Interviewer: What chemical problem does this site on a bacterial MPN domain-containing protein pose for a nanobody?

Designer: It mixes greasy leucine and valine side chains with amides, charges and exposed backbone. A binder has to cover the nonpolar surface while finding partners for the polar groups it buries. All the structures and binding changes here come from computation, with no laboratory measurement.

Interviewer: The target sequence is: MGSQPTFNYSTADEVIDAAKHIMESMMEQRDTLLTSPDLVRQYLMMRLGRAEREIFCVIFLDNQNRLIAADDLFMGTIDGASVYPREVLKAALKYNAAAVLLAHNHPSGVVEPSQADQRITQRLQAALEFIDVRVLDHFVVSGTESTSFAERGLL

The starting nanobody, numbered straight along its chain, is: QVQLVESGGGLVRPGGSLRLSCAASGSNFHIYDMGWYRQAPGKQRELVARIRTFEATNYADSVKGRFTISRDNAKNAVYLQMNSLKPEDTAVYYCNAQRDGNPDESYWGQGTQVTVSS

The predicted pose of the binder on its target:
Amino acid sequence: MGSQPTFNYSTADEVIDAAKHIMESMMEQRDTLLTSPDLVRQYLMMRLGRAEREIFCVIFLDNQNRLIAADDLFMGTIDGASVYPREVLKAALKYNAAAVLLAHNHPSGVVEPSQADQRITQRLQAALEFIDVRVLDHFVVSGTESTSFAERGLL
Amino acid sequence: QVQLVESGGGLVRPGGSLRLSCAASGSNFHIYDMGWYRQAPGKQRELVARIRTFEATNYADSVKGRFTISRDNAKNAVYLQMNSLKPEDTAVYYCNAQRDGNPDESYWGQGTQVTVSS
């Protein structure tokens, strides 16, 4: 066992930010992906689950499914008018991503994918296909639950 | 490229259990969605179970509650635990690897026979 890191934080927000950073570092490592199957869901619930507004987050991955970046790209009511494929495309190109995971929260706590969520996902998948970026899943999260589009047969 | 070798098939009585294994060789197992398909004589190959790279699972209605798919990325293996087997489960079972998010890049094993009879 190596030395344990020390943590010195003054606020709850600092603790949350540190936890997100630690989880992101874990997702950047191939060995963690091999041994931590629930890490992505736990990370997304931590990152998005406390938000009082809907946030649409995109996780950008390389060809080995390692984390490159996670961006909260859209905020407020998430629908076709508020989610812009070109902004997702710009970020994917900036990061030279090979794949993405999509995520958003429902402040209500109900994690059922809506029809609007499904339409947005289909639009993004079609757009990203033109630049060879794969959409691997879409998660809907709350502070306590998550739902996968892939598991529901929606991807 | 990925090579897939199935094992664990055989003859079993109705109500019995089998565990199929699929060993993958080559490269990059963890970026493939893995699946089990089956084909009975005179029938089309059908999906039995699938497990994605981020471990979402899907099952055919005919096997839900009886079969469980799992993967071990460290061992480059996928498994199908088959419980409460019925004669209609008799088929050649094929392991499949498909590049996550890309249905056009896929690889197949040679198959293993499962026979359920008295």

Take R52E. The nanobody's Arg52, in CDR2, rests against the target's Ala150 and hydrogen-bonds to the backbone of Leu155. Is the mutant predicted to be weaker or stronger?

Designer: Much weaker, and no reliable pose emerges. Glutamate cannot donate that hydrogen bond, and its negative charge probably suits the target's chain end at Leu155 poorly. The starting design remains the current lead.

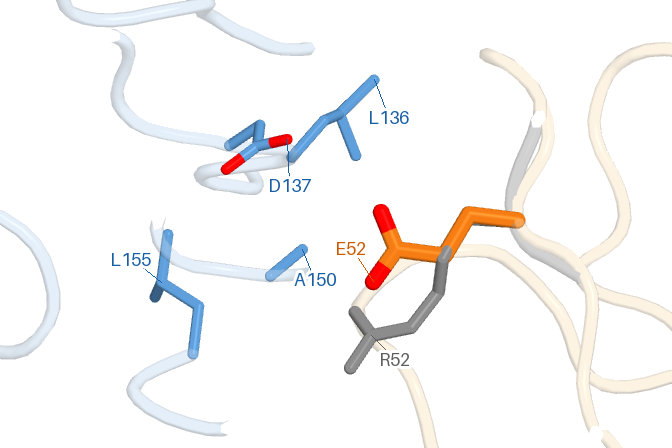
R52E overlaid on the lead's pose near Ala150 and Leu155, with the old side chain gray, the new one orange and target residues blue. Here and below, any dashes link polar atoms that lie close in one sampled model; the text goes by what most predictions agree on, which may be fewer bonds.

Interviewer: In N58L/D100E, CDR2's Asn58 starts out hydrogen-bonded to the target backbone at Ala150 and Glu151. CDR3's Asp100 forms a salt bridge and a backbone hydrogen bond with the target's Arg134, hydrogen-bonds to Asn65 and touches Leu136. Which better describes the prediction, a stronger binder than the current lead or a weaker one?

Designer: A far weaker one, with its placement uncertain. Leucine has no polar side-chain group, and glutamate carries the charge one carbon farther out. Either could be responsible.

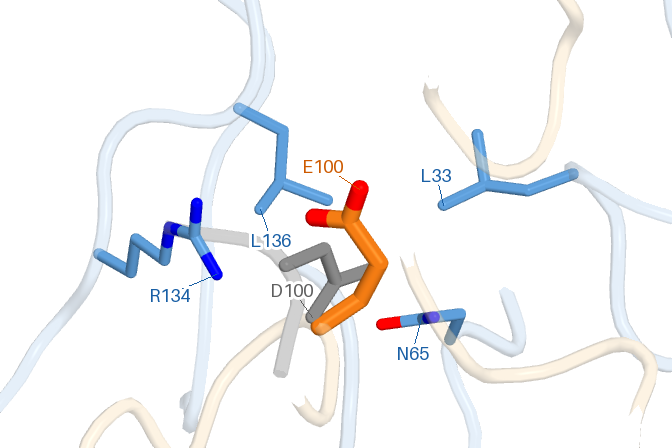
D100E beside the target's Asn65, Arg134 and Leu136.

Interviewer: What about T57Y/R99Y? Thr57 in CDR2 only grazes the target's Glu151. Arg99 in CDR3 hydrogen-bonds to the backbone and side chain of the target's Asn63, close to the like-charged Arg134. Does the pair help or hurt in the model?

Designer: It hurts badly, leaving no trustworthy pose. Losing the bonds to Asn63 may outweigh any relief from charge repulsion, but this mutant cannot separate its two mutations.

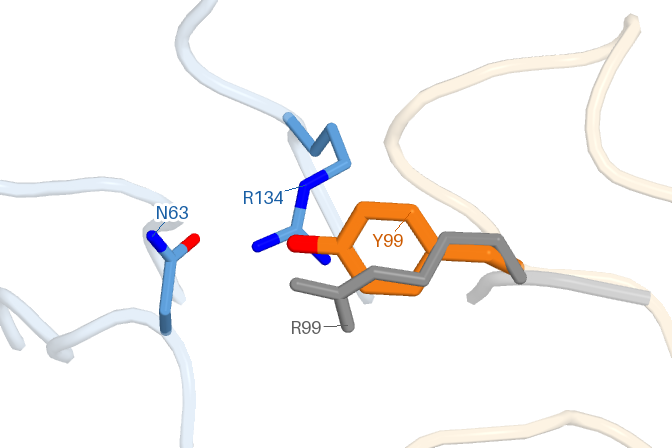
R99Y overlaid on the lead's pose near Asn63 and Arg134.

Interviewer: Phe54 in CDR2 nestles among the target's Val40, Leu61, Asn65, Leu101 and Leu136. Weaker or stronger with F54S, as modelled?

Designer: Much weaker, without a dependable docking position. The ring fills a largely hydrophobic pocket, which a small, polar serine would presumably leave vacant.

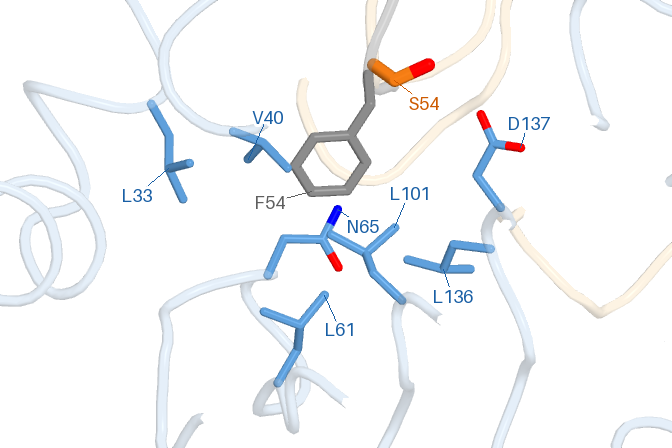
F54S overlaid on the lead's pose among Val40, Leu61, Asn65, Leu101 and Leu136.

Interviewer: D100N changes the aspartate that engages the target's Asn65, Arg134 and Leu136. Should we expect a stronger binder or a weaker one?

Designer: A weaker one. Asn100 still touches Leu136, but the salt bridge and both hydrogen bonds disappear, and the nanobody's His30 stops packing against the target's Gln64. Asparagine is nearly the same shape as aspartate, so the charge probably matters.

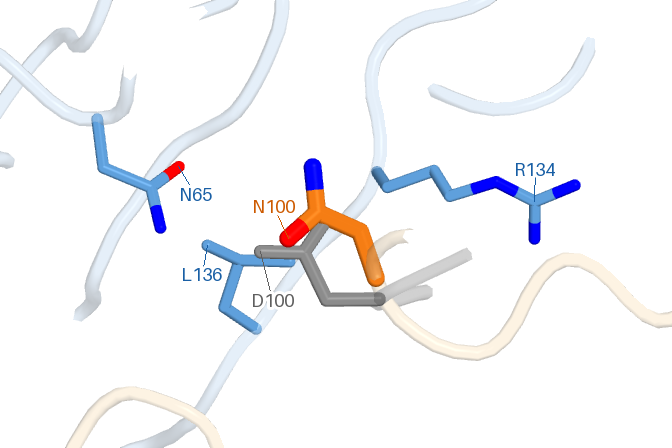
D100N beside Asn65, Arg134 and Leu136.

Interviewer: R99G removes the side chain that bonds to the target's Asn63 and sits near Arg134. Is that predicted to help or hurt?

Designer: It hurts greatly, and the complex cannot be placed with confidence. Arginine seems worth keeping despite its positive neighbor. Glycine gives up its hydrogen bonds and may also loosen CDR3.

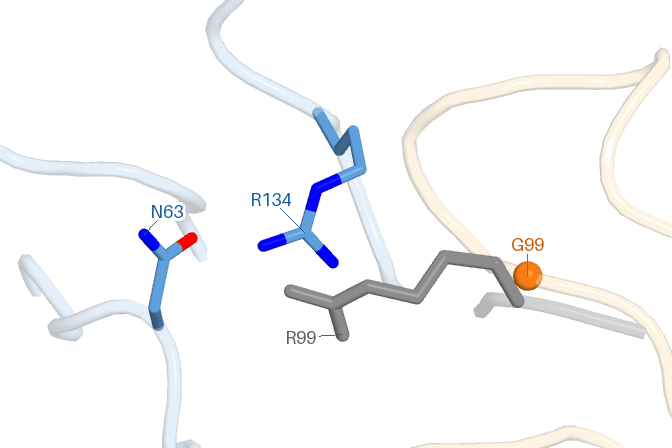
R99G overlaid on the lead's pose near Asn63 and Arg134.

Interviewer: In CDR1, His30 lies against the target's Arg30, Leu34 and Gln64, hydrogen-bonding to Gln64's backbone and side chain. Is H30R computed to be weaker or stronger?

Designer: Weaker. The new arginine touches Gln64 and bonds to the backbone of the target's Asp31, but it loses histidine's other contacts and approaches the target's positive Arg66. A compact ring probably fits better than a long, charged chain.

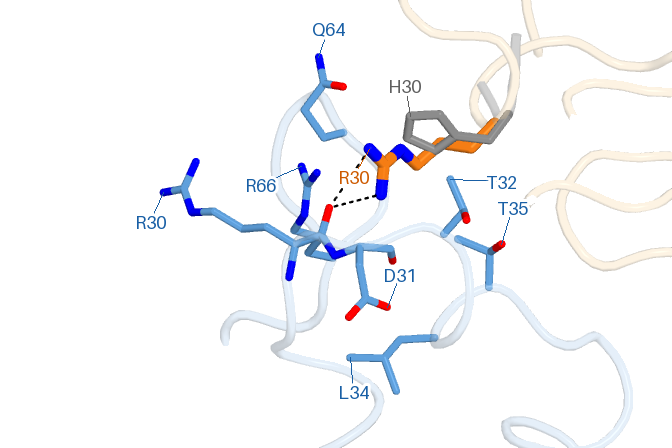
H30R among the target's Arg30, Asp31, Leu34, Gln64 and Arg66.

Interviewer: F54S/N102Q changes the pocket phenylalanine along with CDR3's Asn102, which just brushes the target's Arg134. Does the model give a stronger binder or a weaker one?

Designer: A far weaker one, with no settled pose. F54S does that alone, so we learn only that N102Q does not rescue it.

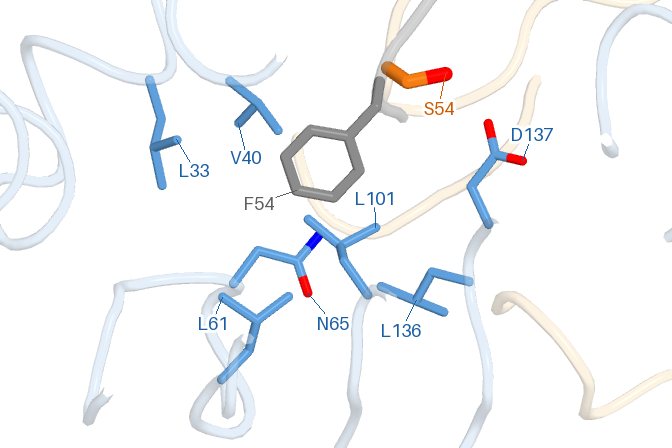
F54S overlaid on the lead's pose near Val40, Leu61, Leu101 and Leu136.

Interviewer: Ala56 in CDR2 sits against the helix carrying the target's Ala150 and Glu151. Is A56L expected to help or hurt?

Designer: It hurts severely, and no convincing arrangement is found. The loop may lie too close to that helix to accommodate leucine.

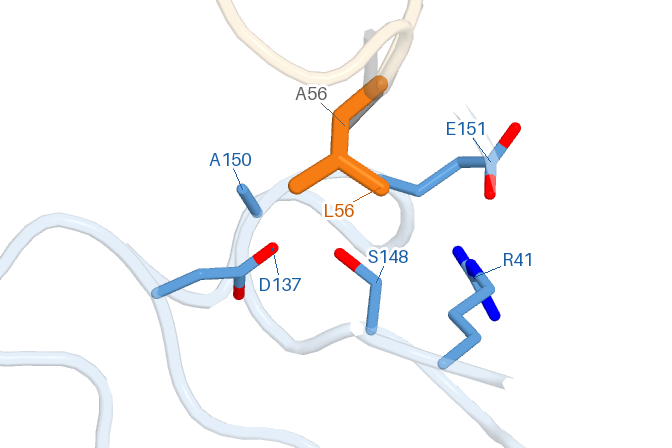
A56L overlaid on the lead's pose near Ser148, Ala150 and Glu151.

Interviewer: H30Y replaces the histidine that meets the target's Arg30, Leu34 and Gln64. Weaker or stronger in the prediction?

Designer: Much weaker, with the pose unresolved. An aromatic ring apparently is not enough. Like arginine, tyrosine is longer than histidine and probably cannot reproduce its bonds to Gln64.

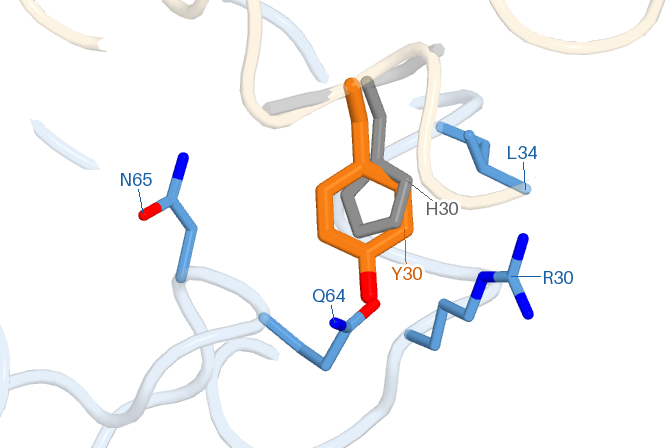
H30Y overlaid on the lead's pose near the target's Arg30, Leu34 and Gln64.

Interviewer: R52Y/E55D changes the arginine contacting the target's Ala150 and Leu155, plus CDR2's Glu55, which leans on the target's Pro37. Which is predicted, a stronger binder or a weaker one?

Designer: A far weaker one, again lacking a reliable pose. Together with R52E, this suggests that Arg52 matters, though E55D could contribute.

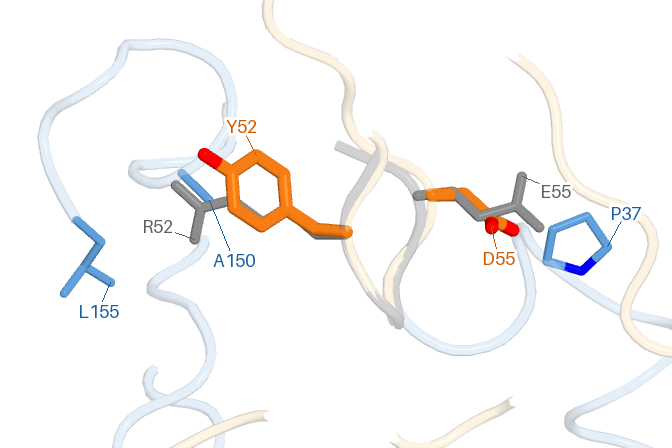
R52Y/E55D overlaid on the lead's pose near Pro37, Ala150 and Leu155.

Interviewer: Ile31 in CDR1 touches the target's Gln64. Does I31Y help or hurt the modelled binding?

Designer: It hurts a great deal, and the nanobody's position becomes uncertain. Tyrosine may crowd the loop around Gln64, though the single original contact hardly explains so large a loss.

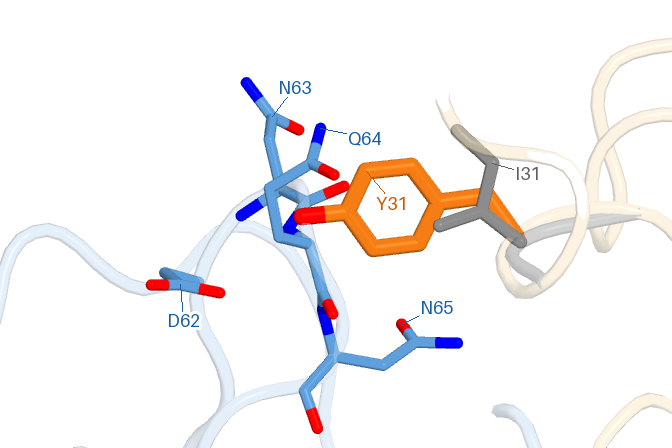
I31Y overlaid on the lead's pose near Asn63, Gln64 and Asn65.

Interviewer: Consider E55G/T57Y. Glu55 rests on the target's Pro37, and Thr57 skims Glu151. Is this mutant predicted to be weaker or stronger?

Designer: Stronger, so it becomes the current lead. The contacts do not explain why. Gly55 scarcely reaches Pro37, and Tyr57 only skims Glu151. His30 also stops packing against the target's Gln64, and Ala56 against Ala150. Glycine might ease the CDR2 turn, but neither mutation is isolated. Since tyrosine is tolerated here, R99Y looks the likelier cause of the loss with T57Y/R99Y.

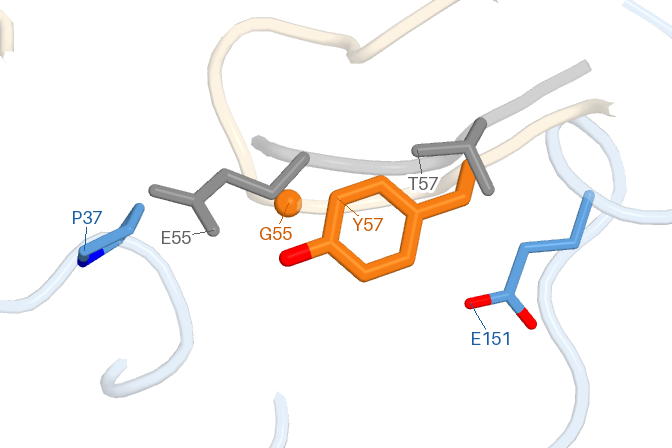
E55G/T57Y beside Pro37 and Glu151.

Interviewer: On that lead, Y57L replaces the tyrosine at the edge of the target's Glu151. Is the computed result a stronger binder or a weaker one?

Designer: A stronger one, and Leu57 joins Gly55 in the current lead. Its backbone now hydrogen-bonds to Glu151. Ala56 regains the target's Ala150, and His30 adds a contact with the target's Leu33. Because the new bond comes from the main chain, leucine probably acts indirectly by letting the loop settle.

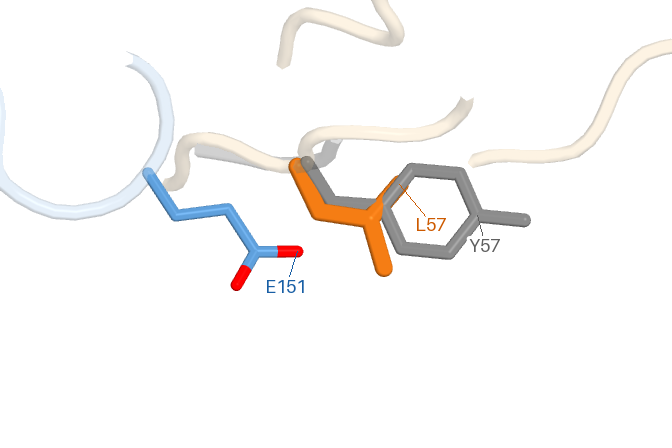
Y57L beside Glu151.

Interviewer: In T53A/F54M, CDR2's Thr53 starts with faint contacts to the target's Pro37 and Asn65, while Phe54 occupies the hydrophobic pocket. Is the pair predicted to help or hurt?

Designer: It hurts badly, so the current lead stands. Of the five pocket contacts, Met54 keeps just Leu101 and Leu136, and Ala53 only grazes Asn65. The pose shifts, and Asn58 loses its bond to the backbone of the target's Glu151. Flexible methionine probably fills the pocket less well than a flat ring, although T53A may share the blame.

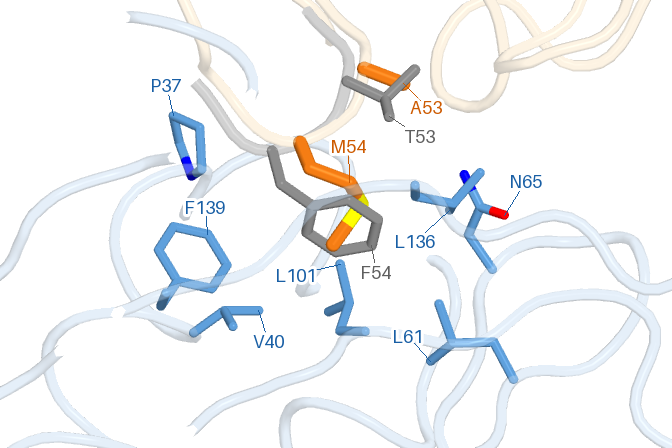
T53A/F54M near Pro37, Val40, Leu61, Asn65, Leu101 and Leu136.

Interviewer: Which design comes out best overall?

Designer: The one carrying E55G/T57L relative to the start. It is predicted to bind more strongly, with a confidently modelled interface. Its sequence is: QVQLVESGGGLVRPGGSLRLSCAASGSNFHIYDMGWYRQAPGKQRELVARIRTFGALNYADSVKGRFTISRDNAKNAVYLQMNSLKPEDTAVYYCNAQRDGNPDESYWGQGTQVTVSS

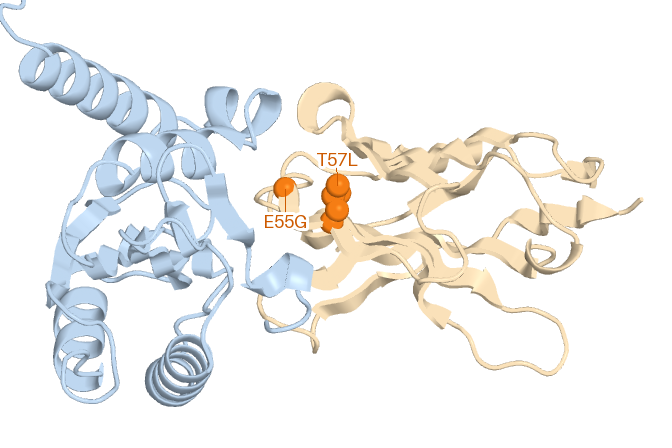
The final complex, with the target pale blue, the nanobody pale orange and the side chains changed from the start as orange spheres.

Interviewer: So what does this target want from a binder?

Designer: The predictions favor a phenylalanine ring at binder position 54, in the pocket lined by the target's Val40, Leu61, Leu101 and Leu136. Around it they favor well-placed polar groups: Arg52 for the target's Leu155 backbone, His30 for Gln64, Arg99 for Asn63, and a negative Asp100 for Arg134 and Asn65. Asn58 bonds to the target backbone at Ala150 and Glu151, though its contribution is never isolated. The gains come at the lightly engaged positions 55 and 57, with glycine and leucine.

They argue against shrinking Phe54, neutralizing Asp100, replacing either arginine, or putting larger side chains at His30, Ile31 or Ala56.